# Shaping a nanobody against a two-component regulator propeller domain

The target was a two-component regulator propeller domain-containing protein from the Terrabacteria group, and the sequence used may be just one domain of it. All structures and binding effects here are model predictions, and experiments could show something different.

Target sequence: GLPVGHVTKFFKDSQGFLWVGSDNGLARFDGSNVVHYLTGNKDSVQTNGSFIHNILEDKKNNLWIFTNKSLCYYQRSLNKIHF

The starting design was a 126-residue nanobody: QVQLVESGGGLVQAGGSLRLSCAASGNISDIGMVGWYRQTPGSQRELVATIIIDKSSSAGNTNYVDSVKGRFTISGDNAKNTVYLQMSSLKPEDTAVYYCNLEQFDYEEDEVLRYWGQGTQVTVSS

Numbering runs sequentially along each chain, without an antibody scheme. The nanobody sat on a surface made largely of target strands. From its CDR1, I31 lay against target D58, W64 and F66, and M33 against F66 and S70. Its CDR2 residues I52 and D54, with framework residues N61 and N63, covered target H53, N54, L56 and F66.

The binder's CDR3 supplied the rest. E103 hydrogen-bonded to the backbone of target L71, Q104 touched W64, and F105 nestled against W64, Y73 and H82. Binder Y107 hydrogen-bonded to target D58 and W64, the D110 backbone bonded to H82, and V112 rested on L71 and F83.

Each mutation was made in the best design so far, called the reference, and judged against it.

## Design 1: M33R

M33R, in CDR1, was predicted to stabilize the complex. The methionine had leaned on target F66 and S70. Arginine kept the F66 contact and added hydrogen bonds to the backbone of T67 and S70. It probably suited this spot because its long stem can lie along an aromatic ring while its tip donates to backbone carbonyls. This design became the reference.

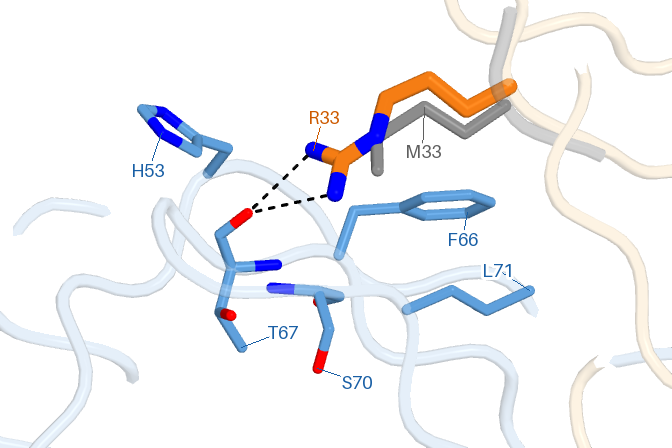
M33R, with the old side chain in gray, the new one in orange, and target H53, F66, T67, S70 and L71 in blue. Dashes in these pictures mark polar contacts in a single prediction; the text counts only contacts that most of the models share.

## Design 2: F105H

With F105H, in CDR3, predicted affinity fell sharply. Histidine still met target W64 and Y73 but lost the phenylalanine's contact with H82, and nearby binder Y107 came away from W64. A smaller, more polar ring seemed a poor match for this aromatic cluster.

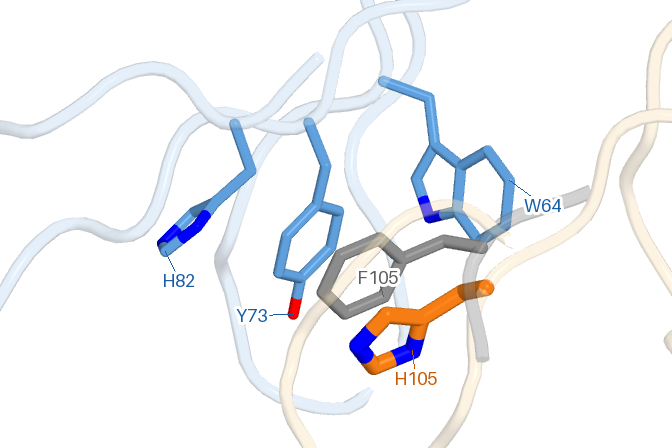
F105H beside target W64, Y73 and H82.

## Design 3: F105L

F105L reduced predicted binding. Of the phenylalanine's target partners, leucine kept only W64, giving up Y73 and H82, and binder Y107 lost its hydrogen bond to W64. Hydrophobicity alone was apparently not enough, perhaps because a short, branched chain could not span the site.

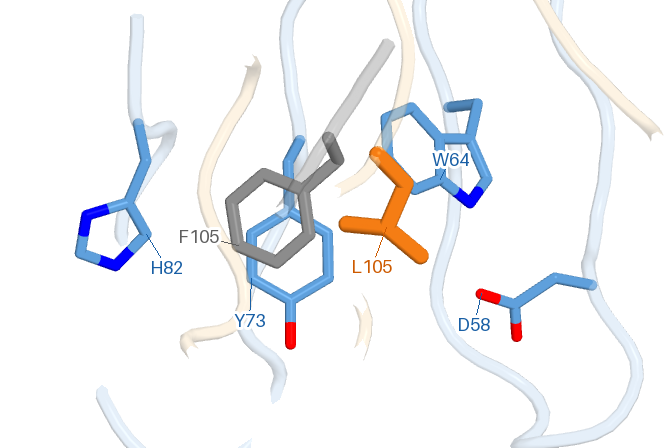
F105L with target D58, W64, Y73 and H82.

## Design 4: I52V

I52V, in CDR2, was predicted to be neutral. Isoleucine had touched target N54 and F66, whereas the shorter valine reached only F66. The N54 contact either mattered little or was offset by binder R33 settling closer to target N68, S70 and L71. The reference kept I52.

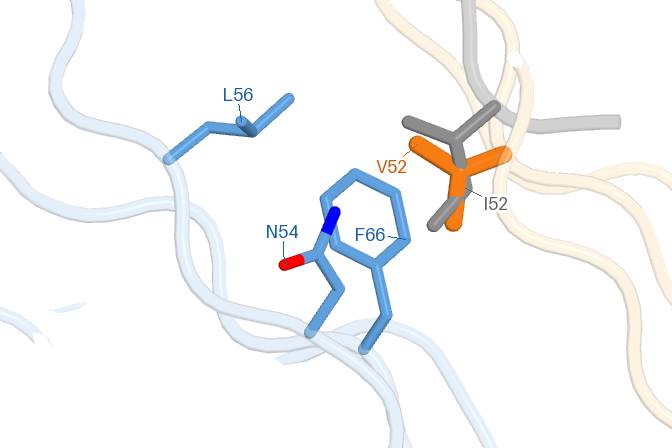
I52V near target N54, L56 and F66.

## Design 5: R114Q

Predicted binding was essentially unchanged by R114Q, in CDR3. The arginine had only grazed target S70, L71 and F83, and glutamine made no lasting contact. A new backbone hydrogen bond between binder V112 and target F83 brought no evident gain, and R114 stayed.

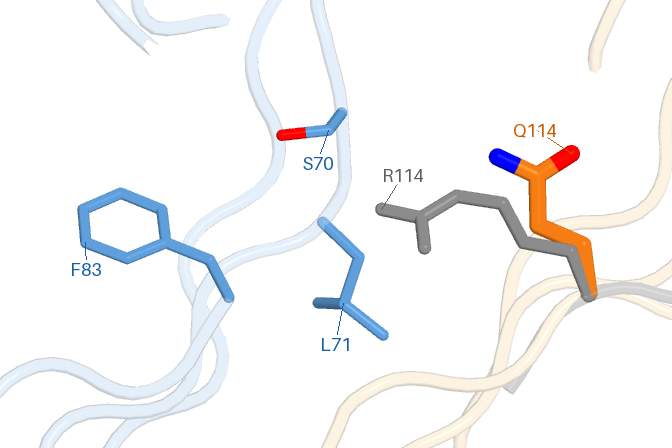
R114Q alongside target S70, L71 and F83.

## Design 6: F105M

F105M was predicted to diminish binding. Methionine reached target W64 and Y73 but, like histidine and leucine, missed H82. Binder Y107 also lost touch with target K60. A flexible chain probably could not replace the broad, rigid face of phenylalanine, which remained in the reference.

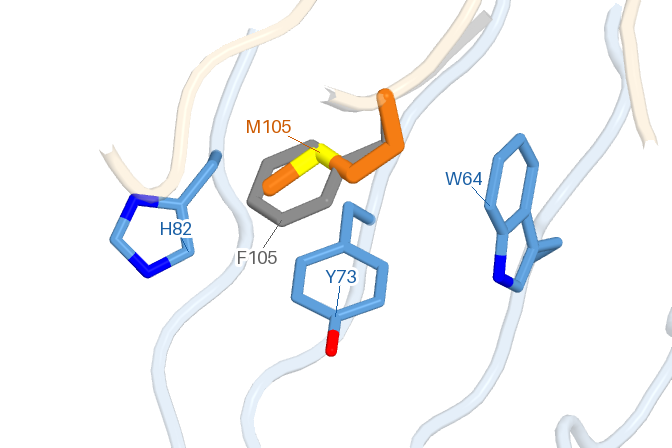
F105M among target W64, Y73 and H82.

## Design 7: F105W

Predicted affinity rose with F105W. Tryptophan retained the phenylalanine's contacts with target W64, Y73 and H82, and its larger ring likely covered them more fully. Taken together, the substitutions here suggested a need for a large aromatic side chain able to reach H82.

Elsewhere, binder R33 gained a hydrogen bond to the target N68 backbone and contacts with S70 and L71, while the binder's D110 backbone let go of H82. This design, carrying M33R+F105W, became the reference.

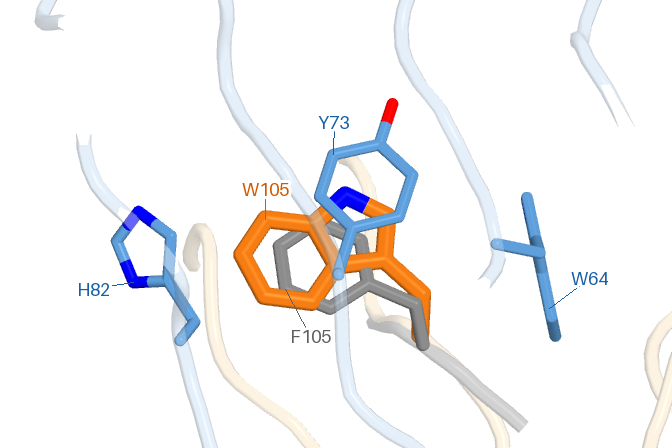
F105W with target W64, Y73 and H82.

## Design 8: R114L

R114L had no appreciable effect on predicted affinity. Where arginine had brushed target S70, L71 and F83, leucine found no steady partner. With charged, polar and hydrophobic side chains all faring alike, this CDR3 position appeared to lie outside the working interface. The mutation was not kept.

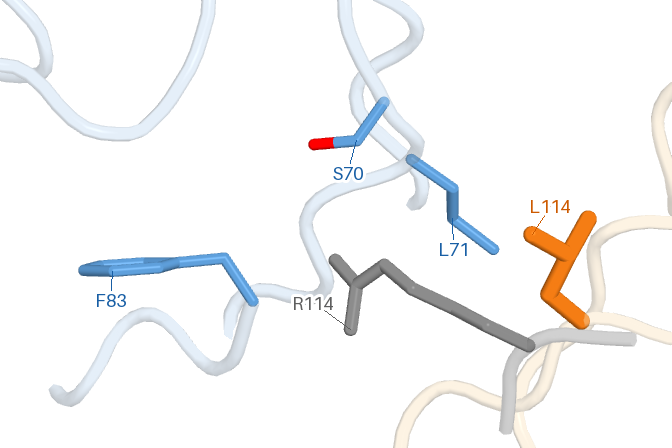
R114L near target S70, L71 and F83.

## Design 9: S29W

S29W, in CDR1, left predicted binding about where it was. Serine had been at the fringe of target W64, and tryptophan formed no persistent contact despite its size. Binder W105 lost its contact with W64, and the hydrogen bonds from binder Y107 to W64 and binder D110 to target Q75 disappeared, all without evident cost. S29 was retained.

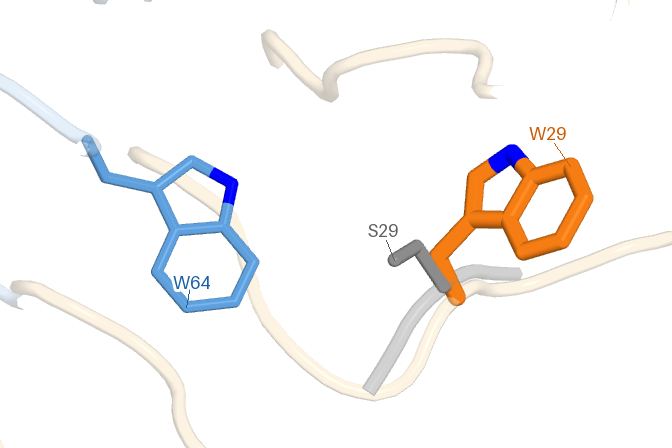
S29W and target W64.

## Design 10: V112D

V112D, in CDR3, was predicted to destabilize the complex. Valine had rested against target H82 and F83 in the reference. Aspartate left both and moved to L71, hydrogen-bonding to its backbone, while binder R33 lost its hold on target N68, S70 and L71. A new salt bridge between binder D30 and target K59 did not compensate. Replacing a nonpolar contact with a charge was probably costly here.

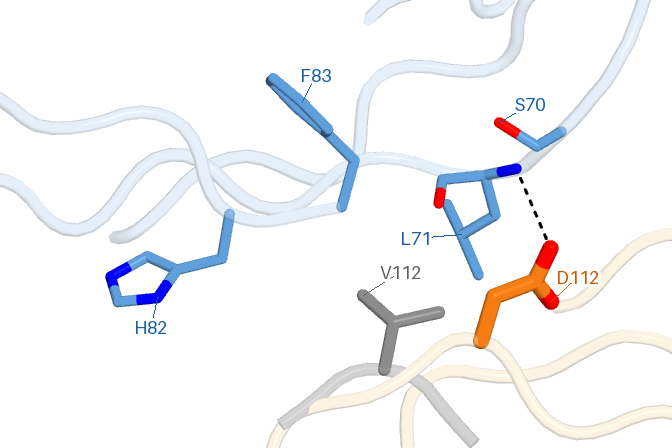
V112D with target S70, L71, H82 and F83.

## Design 11: R33N

Predicted affinity dropped with R33N. Asparagine kept the contact with target F66, but lost the arginine's contacts with S70 and L71 and its hydrogen bonds to the T67 and N68 backbone. Although asparagine can donate hydrogen bonds, it was presumably too short to deliver them there.

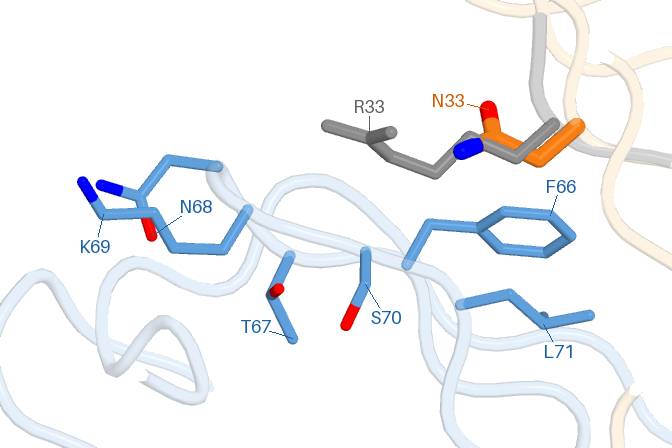
R33N beside target F66, T67, N68, K69, S70 and L71.

## Design 12: D110P

D110P, in CDR3, was predicted to be strongly deleterious. The aspartate's hydrogen bond to target Q75 vanished, and proline only skimmed H82. Since design 9 had lost the same bond without penalty, it was unlikely to be the whole explanation. Proline restricts the backbone and lacks an amide hydrogen, so it may have disturbed the loop carrying binder W105 and Y107.

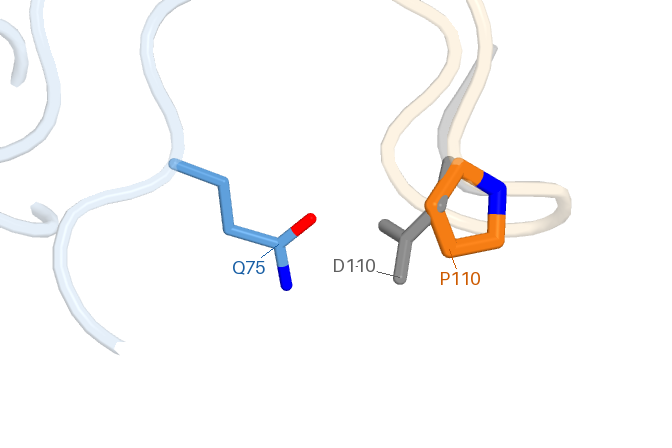
D110P and target Q75.

## Design 13: V112F

V112F greatly reduced predicted binding. Phenylalanine kept the valine's contacts with target H82 and F83 and extended to L71, C72 and Y73, but binder R33 lost its hydrogen bonds to the T67 and N68 backbone. The bulky ring may have wedged the partners out of their preferred fit. Alongside the aspartate result, this pointed to a small nonpolar residue at 112.

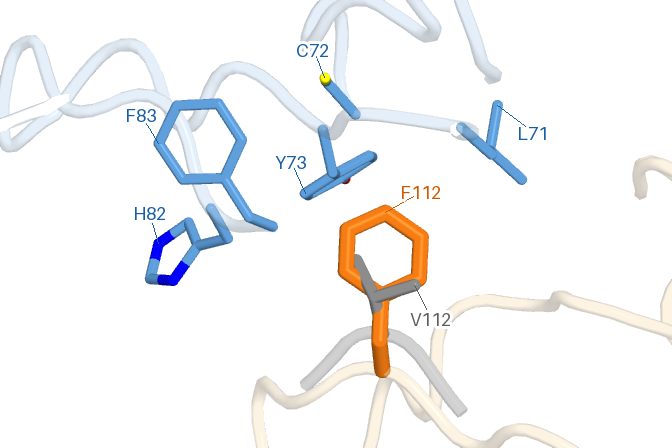
V112F against target L71, C72, Y73, H82 and F83.

## Design 14: R33E

With R33E, predicted affinity fell steeply. Glutamate still touched target F66, but gave up the arginine's contacts from T67 to L71 and hydrogen-bonded to H53 instead, while binder N63 lost its own grip on H53. A carboxylate cannot donate to backbone carbonyls and tends to be repelled by them, which may explain why it fared worse than asparagine.

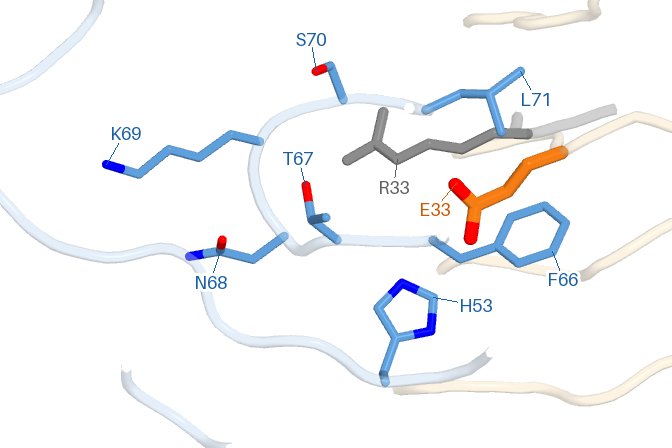
R33E with target H53, F66, T67, N68, K69, S70 and L71.

## Design 15: E103M

E103M, in CDR3, was predicted to destabilize the complex severely. Methionine lay against target S70 and L71 just as glutamate had, but the hydrogen bond to the L71 backbone was gone, and binder Y107 parted from target W64. The glutamate probably satisfied a backbone amide of the target, which a nonpolar side chain of similar length could not do.

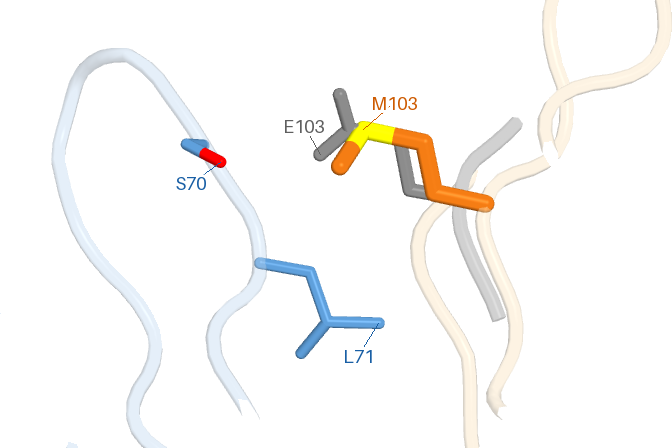
E103M next to target S70 and L71.

## Design 16: D54F

D54F, in CDR2, was predicted to diminish binding markedly. In the reference the aspartate had only a glancing contact with target L56, and phenylalanine found no stable partner. Farther away, binder Y107 lost its bond to target W64 and its contact with Y73. The local contacts did not explain so large a loss, though a change in CDR2 shape or docking was possible.

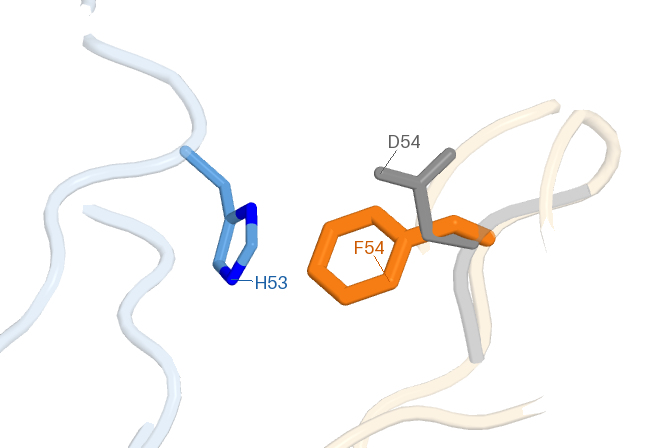
D54F near target H53, with the old binder laid onto the new pose.

## Design 17: G32K

G32K, in CDR1, proved neutral for predicted binding. Glycine and lysine alike only skirted target W64 and F66, and no other contacts shifted. The position seemed to have room for a long side chain but little to offer it, and the reference kept G32.

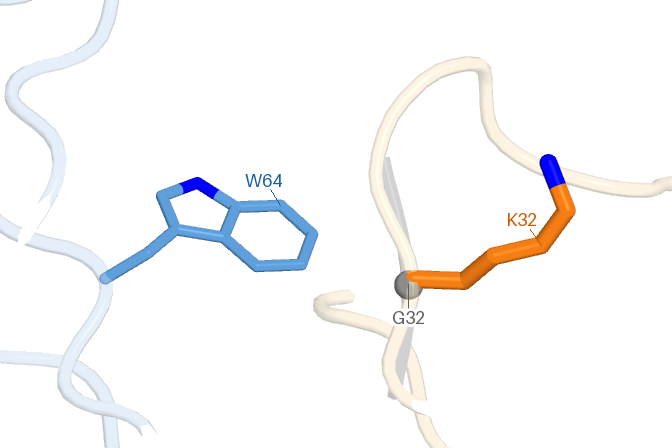
G32K and target W64.

## Design 18: Y107V

Y107V, in CDR3, was predicted to be highly deleterious. Tyrosine had hydrogen-bonded to target D58 and W64 and lain against K60 and Y73. With valine the complex could not be modelled with confidence, so no new contacts could be assigned. Losing both the ring and its hydroxyl likely removed an anchor, although their separate contributions remained unknown.

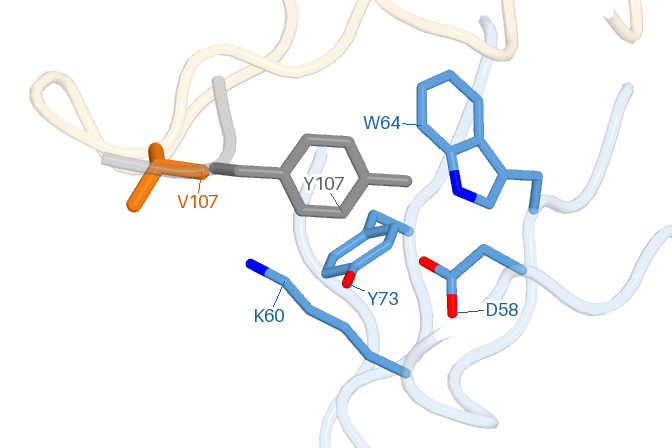
Y107V with target D58, K60, W64 and Y73.

## Design 19: I31V

I31V, in CDR1, improved predicted binding. In the reference, isoleucine had rested on target W64 alone, whereas valine touched both W64 and F66. The smaller side chain may have seated more comfortably between those rings. Binder W105 and Y107 lost their contacts with W64, yet the net effect was favorable and the mutation was kept.

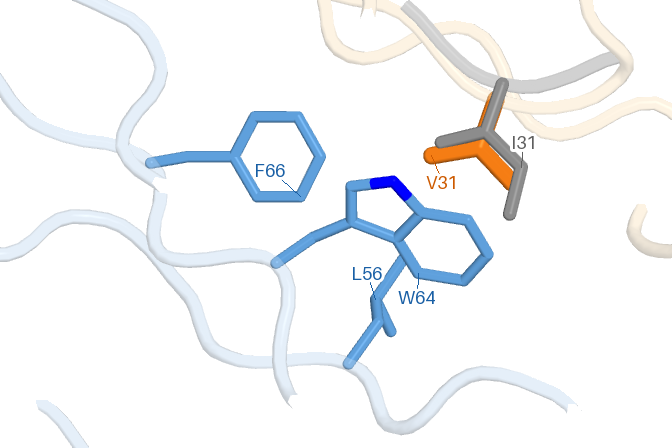
I31V beside target L56, W64 and F66.

## The final design

Design 19, carrying I31V+M33R+F105W, was the best overall. Its predicted binding was far better than that of the starting nanobody, and its interface was modelled with confidence.

Final sequence: QVQLVESGGGLVQAGGSLRLSCAASGNISDVGRVGWYRQTPGSQRELVATIIIDKSSSAGNTNYVDSVKGRFTISGDNAKNTVYLQMSSLKPEDTAVYYCNLEQWDYEEDEVLRYWGQGTQVTVSS

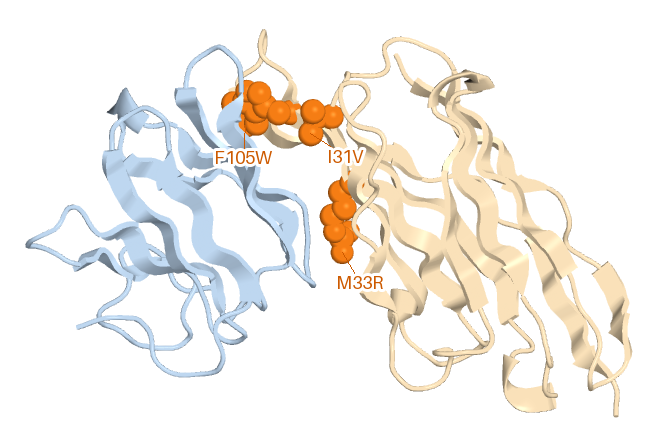
The whole final complex, with the target in pale blue, the binder in pale orange, and side chains that differ from the start as orange spheres.

## What this target wants from a binder

The predictions favored a binder that covered the target's exposed aromatic residues and hydrogen-bonded to its backbone. In CDR1, that meant a compact valine at 31 against target W64 and F66, and a long, positively charged donor at 33, where arginine lay along F66 and bonded to the T67 and N68 backbone. Binder I52 and N63 filled out the interface at target F66, N54 and H53, with valine doing equally well at 52.

In CDR3, the predictions favored a hydrogen-bond acceptor at 103 for the target L71 backbone, and a large aromatic at 105, preferably tryptophan, against Y73 and H82. They also favored tyrosine at 107, bonding to target D58 beside K60, and a small hydrophobic residue at 112 against F83.

The changes to avoid, by these predictions, were short or acidic residues at binder position 33, phenylalanine at 54, a nonpolar replacement at 103, smaller or nonaromatic residues at 105, valine at 107, proline at 110, and bulk or negative charge at 112. The substitutions tried at 29, 32 and 114, on the rim of the interface, made little difference to predicted binding.